User: Here is a nanobody designed against a VapC family toxin, from a type II toxin-antitoxin system of an unclassified Spirochaetota bacterium. How does it sit?

Target: MKALDTNIIIRFLVNDDRKQGEAVKTLFIKAERRGESFFISNTVLLETIYVLDSVYEYDRQEILNALELMSMMKILVFENPVVVHDLIRSGRKSTVELEDLLVGLIAREHGCETTITFDKKAAASKLFEMLR

Starting nanobody: QVQLVESGGRLVQTGGSLRLSCAASGDTLSTYNTGWFRQAPGKEREFVAAILWFLGSSYYADSVAGRFTISRDNAKNTVALQMNSLKPEDTAIYYCAAVLEGVLSRKNLYWGQGTQVTVSS

Backbone model:
């Protein structure tokens, strides 16, 4: 099994480069037909969210829709599928930044009670607590 | 460039079936990623189903998996949503969507006007 870097995911989602977009589609078609899959790490997932938001300026719902579609694709294997599902569900109901939600959800999946932070906005979520 | 018009929404009883259709004009859907979204009153628009044209695979939200089927008819230039075992929580305005390239392209994202589906007890 091979892994995907962030730029492969971005070309798939945004398709702002015709040649690279075609190469990614060919890669995915081949994997689908062979019953193969690609790994997506939490680091790449976080970077993807950041790039879609900060570089391409997609809104929250657009990013969540993309993540939801990706979570359903059999050729994509996430490091933590439960975390991705929880991120999408919580992300649609909350105003906390998606990156912060992802950080907090990863920690909770690992058995942490909370994540300690100085960020008042993140601490609006029960996933976090302020350090005083 | 593509214009989408949904049809087939109506009132049905719980457990019933309904087929929605989305007719496209101005361009052919064969190279579009197409899908269905829905919006219940007071809620955000949510994903229902999609077809990725280059994979030919269909994808479904968990809430509708096993009950709904998306299909495409290239000859008629239409996308359909077959809805079986309908529940009151399926009540919503259903929207057809098409994206020419990628999944998030705002430049080539097109929506229909919506068709109302109401599922009664």

Model: The structures and outcomes here are a model's predictions, and none is verified by measurement. Numbering runs sequentially along each chain, not by an antibody scheme.

The binder's CDR2 lays L52, F54, L55 and Y59 on a largely hydrophobic surface that includes the target's F12, F28, I29, L69 and M73. In CDR3, V103 and L104 hydrogen-bond to the backbone of target L13, while R106 pairs with target E62. Framework F47 rests on the target's E68 and M72. Each step mutates the parent, meaning the best design so far.

User: What does F54W do? This CDR2 phenylalanine packs against the target's F12, K25, F28 and I29.

Model: Predicted affinity falls, and the model cannot place the variant confidently. The larger ring may be awkward to seat in this parent, but no contacts are available to show it.

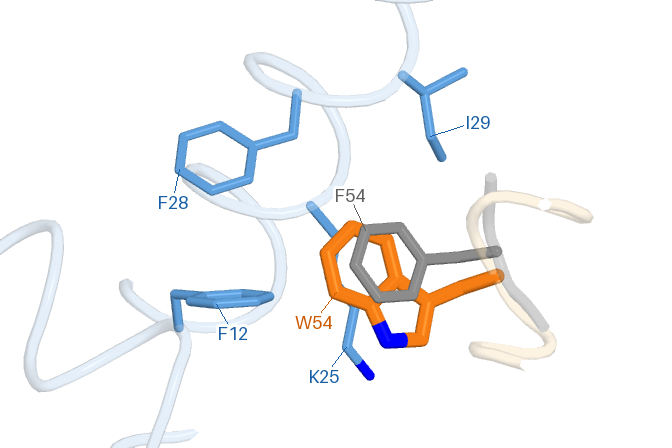
F54W beside target F12, K25, F28 and I29, with the old side chain gray, the new one orange and the target's residues blue. These views use one predicted model apiece and draw its polar contacts as dashes; a bond that most other predictions lack is treated as absent in the text.

User: And F54M, against the same patch?

Model: It is predicted to bind worse, again without a reliable pose. Methionine is hydrophobic but flexible, and probably replaces a flat ring poorly next to the target's F12 and F28.

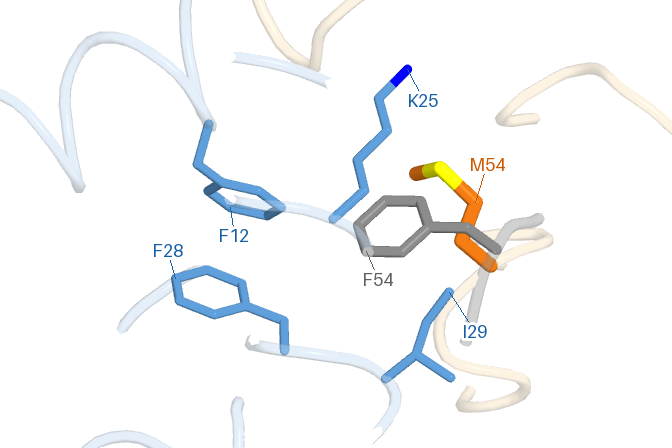
F54M with target F12, K25, F28 and I29.

User: S57 in CDR2 hydrogen-bonds to target E32. What about S57K?

Model: This variant is more likely to bind, by the model, and becomes the parent. The lysine lies against E32 and forms a salt bridge, so adding charge attraction is the likely benefit. The binder's framework also gains contacts, F37 with target N65 and E44 with target Q61.

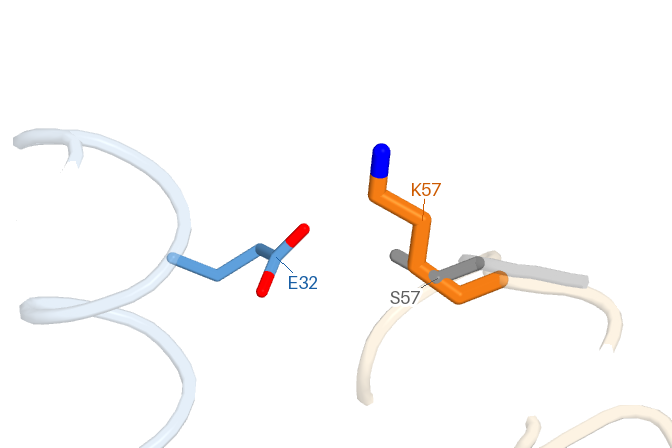
S57K with target E32.

User: S105 in CDR3 only grazes the target's L13, V14 and Y58. How does S105I fare?

Model: Predicted affinity drops, and the pose becomes uncertain. Hydrophobic neighbors do not guarantee room, and a branched side chain may crowd the loop.

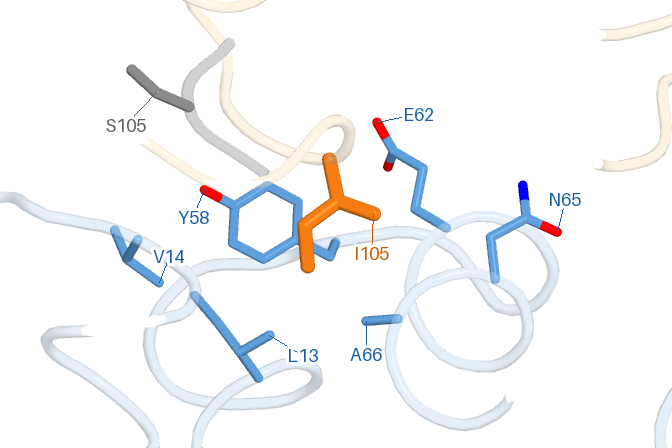
S105I, overlaid on the parent's pose, with target L13, V14, Y58 and E62.

User: What about L52A with L55S? In CDR2, L52 touches the target's F12 and M73, and L55 its F28, I29 and E32.

Model: The pair is predicted to bind far worse, with no dependable placement. Both mutations strip away hydrophobic bulk, which plausibly leaves this surface poorly covered. Their separate shares are unknown.

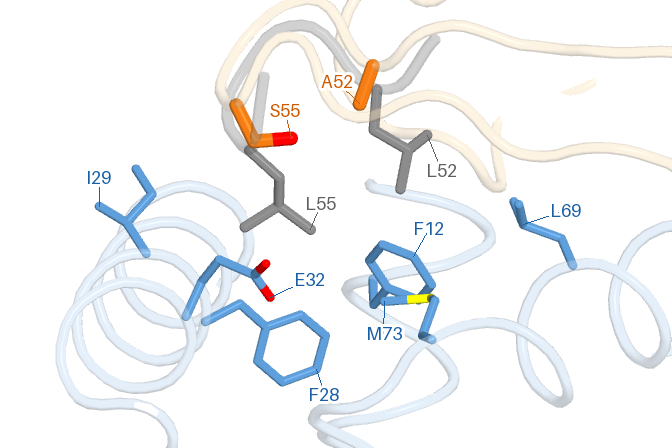
L52A and L55S, overlaid on the parent's pose, with target F12, F28, I29, E32 and M73.

User: Take G102H with R106V, in CDR3. G102 brushes the target's F12 through N15. R106 hydrogen-bonds to the backbone of target E57, lies on Y58 and forms a salt bridge with E62.

Model: Predicted affinity falls sharply, and no convincing pose emerges. Valine cannot make arginine's polar bonds, and histidine adds a ring where there was no side chain. Either could be responsible.

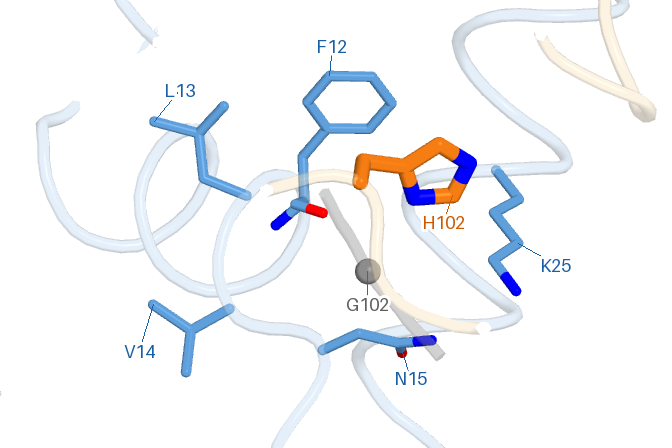
G102H with target F12, L13, V14 and N15.

User: And L104H? This CDR3 leucine nestles among the target's L13, L52, Y58, E62 and A66, and its backbone bonds to L13 and Y58.

Model: By the model, it is much less likely to bind, and its position is unresolved. A rigid, polar ring probably suits this mostly hydrophobic pocket badly.

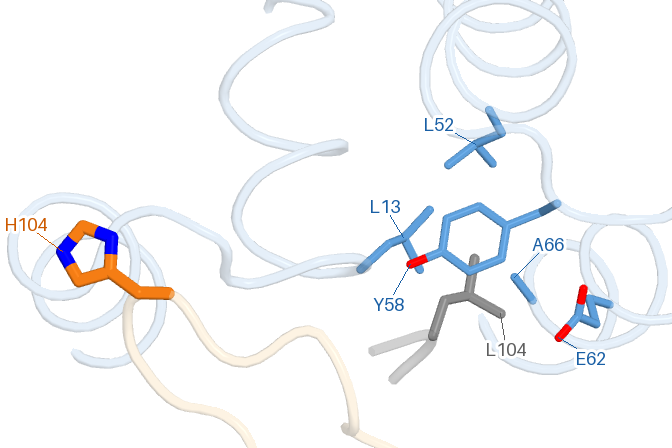
L104H, overlaid on the parent's pose, with target L13, L52, Y58, E62 and A66.

User: W53 in CDR2 makes only glancing contact with target K25. What does W53S change?

Model: Predicted affinity stays about level, and the parent is kept. The serine has no consistent contact with the target, suggesting that the tryptophan contributes little to the interface despite its size.

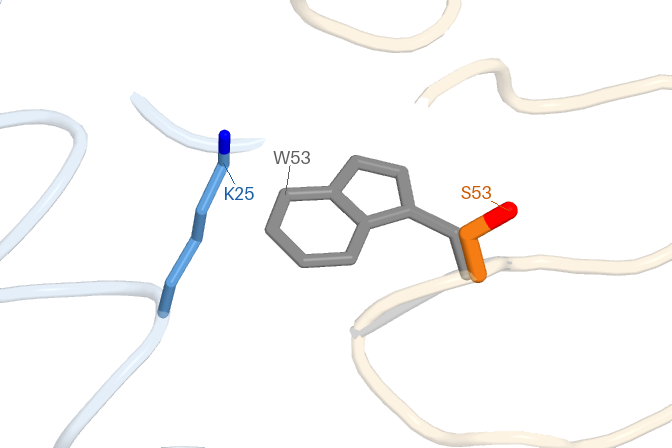
W53S with target K25.

User: What about F54W together with L104M? F54 sits on the target's F12, K25, F28 and I29, and L104 in the pocket by its L13 and Y58.

Model: The combination is predicted to bind better and is carried forward. Both new residues keep their predecessors' partners, and M104 retains the backbone bonds. Binder E101 gains a salt bridge to target R18, while binder L52 loses target M73 and binder V103 loses target F12.

Flexible methionine may fit the pocket well, and tryptophan may cover more surface. Yet F54W alone lowered predicted affinity before K57 was present, and L104M is not tried alone, so neither can take the credit.

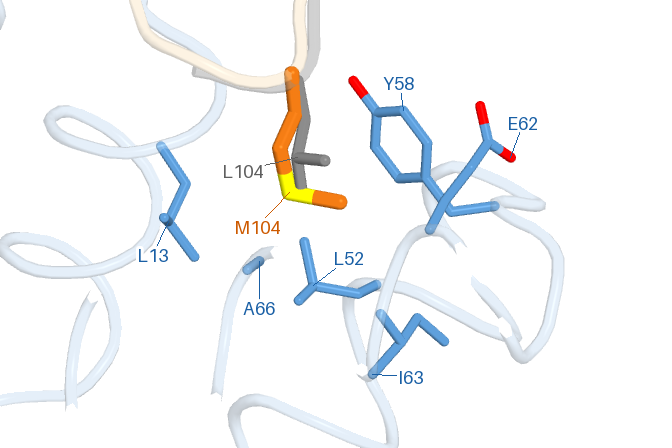
L104M with target L13, L52, Y58, E62, I63 and A66.

User: What happens with G102L, where the glycine skims the target's F12 through N15?

Model: Predicted affinity drops steeply, and the model settles on no pose. The light contact may mean that the loop passes too close to the target to fit a side chain.

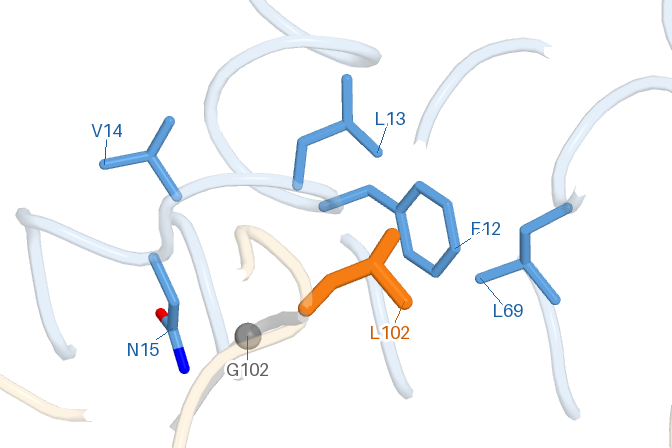
G102L, overlaid on the parent's pose, with target F12, L13, V14 and N15.

User: And R106A, at the arginine that engages the target's E57, Y58 and E62?

Model: It is predicted to bind much worse and has no trustworthy pose. Alanine offers neither the reach nor the charge for those interactions, which appear to anchor CDR3.

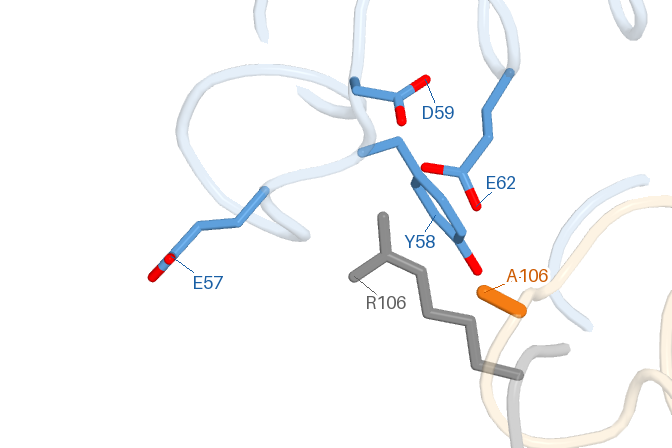
R106A, overlaid on the parent's pose, with target E57, Y58, D59 and E62.

User: How does G102S do, at the glycine beside the target's F12 through N15?

Model: It is far less likely to bind, by the model, although it does hold a pose. The serine grazes target L13, V14 and N15. Binder E101 trades packing on N15 for a backbone hydrogen bond, and binder V103 regains target F12. These shifts do not explain so large a loss. Perhaps the loop needs a backbone shape that only glycine adopts easily.

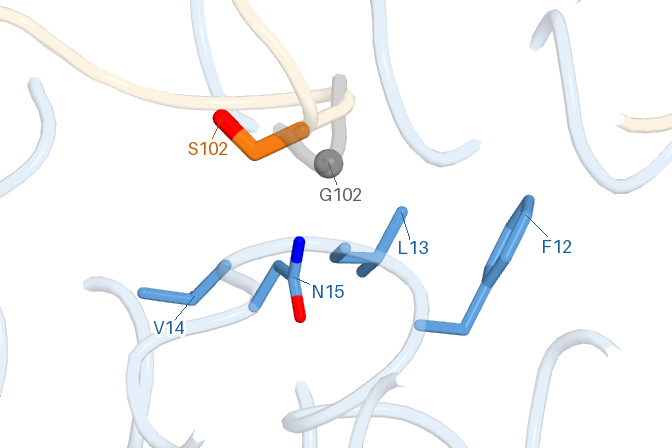
G102S with target F12, L13, V14 and N15.

User: What about R106D, replacing the arginine that pairs with target E62?

Model: Predicted affinity falls a long way, with no clear placement. Aspartate would bring negative charge toward the target's acidic E57, D59 and E62. Since alanine also fares badly, losing the arginine may be reason enough.

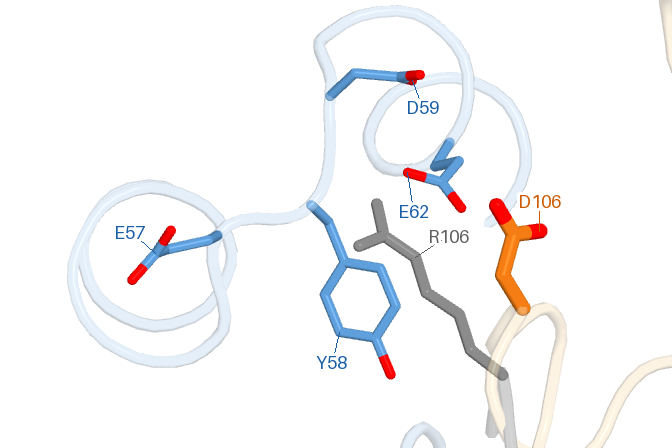
R106D, overlaid on the parent's pose, with target E57, Y58, D59 and E62.

User: Binder L55 rests on the target's F28, I29 and E32. What does L55Y do?

Model: The variant is predicted to bind far worse, and its pose is in doubt. Tyrosine's long, rigid side chain may not fit against this helix as leucine does.

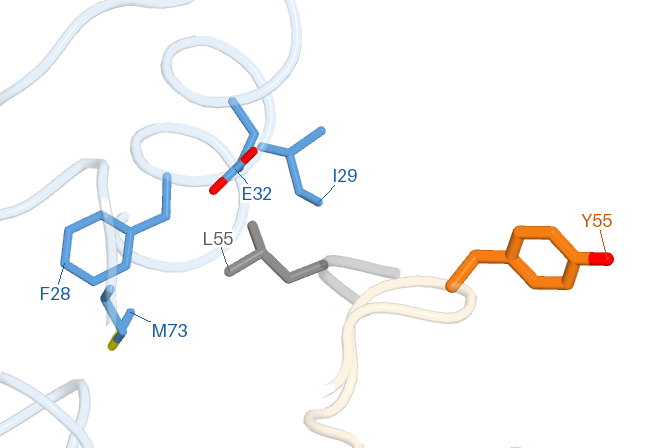
L55Y, overlaid on the parent's pose, with target F28, I29, E32 and M73.

User: And L52F? The binder's L52 now packs only on target F12.

Model: The model finds it much less likely to bind and gives no firm pose. A short list of partners need not mean spare space, and the ring may crowd F12 or the binder's own loop.

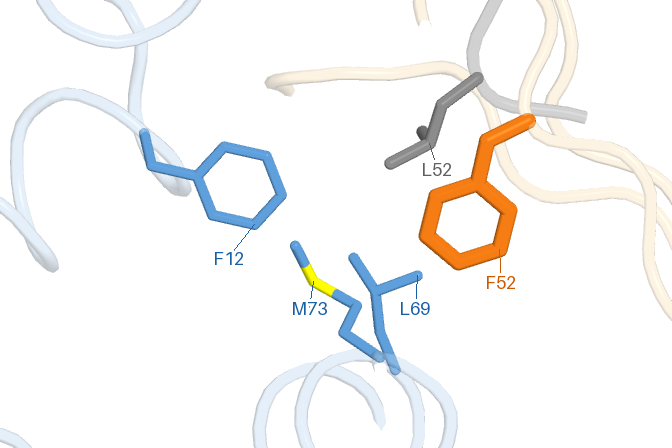
L52F with target F12, L69 and M73.

User: What of G102F, at the glycine lightly touching the target's F12 through N15?

Model: Predicted affinity plunges, leaving no credible pose. With serine and leucine also doing badly, the likely problem is having any side chain here.

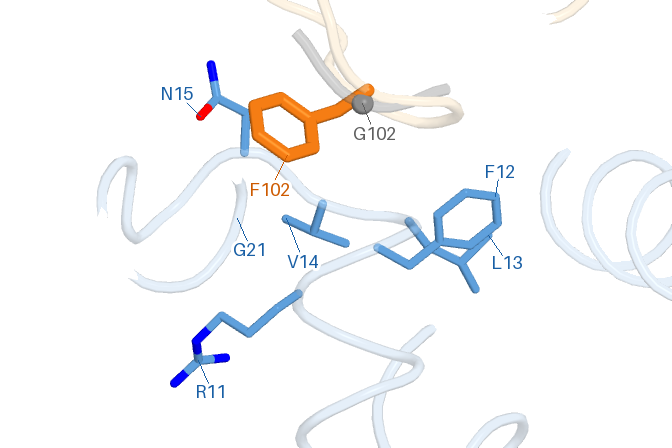
G102F with target R11, F12, L13, V14, N15 and G21.

User: E101 in CDR3 packs on and hydrogen-bonds to target N15, and forms a salt bridge with target R18. How does E101Q fare?

Model: It is predicted to bind much worse, with no secure placement. Glutamine keeps roughly the same shape and can still hydrogen-bond, so the negative charge is probably what matters near the target's R18 and K25.

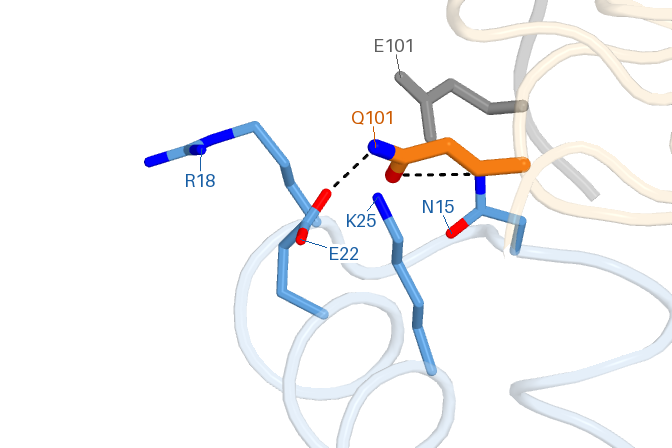
E101Q with target N15, R18, E22 and K25.

User: A50 in CDR2 has no lasting contact with the target. What about A50V?

Model: Predicted affinity rises, and the mutation is kept. Valine reaches target L69, likely filling a small hydrophobic gap that alanine leaves open. The binder's framework D62 also comes to rest on target M72.

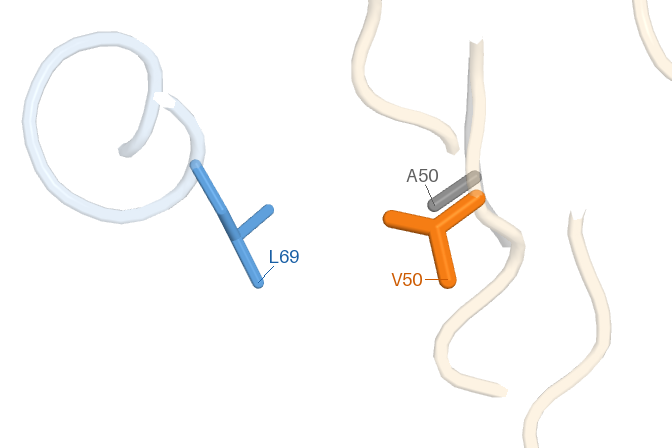
A50V with target L69.

User: Which design comes out best overall?

Model: The one carrying A50V, F54W, S57K and L104M. It is predicted to bind far better than the start, though confidence in its interface is only moderate.

Final nanobody: QVQLVESGGRLVQTGGSLRLSCAASGDTLSTYNTGWFRQAPGKEREFVAVILWWLGKSYYADSVAGRFTISRDNAKNTVALQMNSLKPEDTAIYYCAAVLEGVMSRKNLYWGQGTQVTVSS

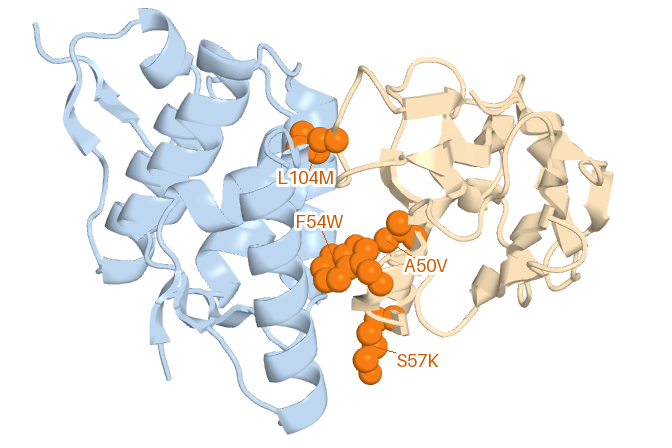
The final complex, with the target pale blue, the binder pale orange and the side chains that differ from the start as orange spheres.

User: So what does this target want from a binder?

Model: The predictions favor closely fitted hydrophobic side chains with complementary charges around them. In CDR2, that means valine at 50 against target L69, leucine at 52 against F12, and leucine at 55 against F28 and I29. An aromatic suits binder position 54, with tryptophan favored only in the design that also has K57 and M104. Binder F47 and Y59, neither of them varied, extend the contact around target L69.

In CDR3, the model favors glycine at 102, backbone bonds from 103 and 104 to target L13, and methionine or leucine at 104 in the pocket by target Y58.

The preferred charges are binder K57 for target E32, binder R106 for target E62, and binder E101 for a basic target residue. In the final pose that partner is K25 rather than R18, and the like-charged target E22 is close by.

The predictions argue against any side chain at binder position 102, rings at 52 or 55, shrinking those two leucines together, methionine at 54, histidine at 104, isoleucine at 105, and removing the charge at 101 or 106.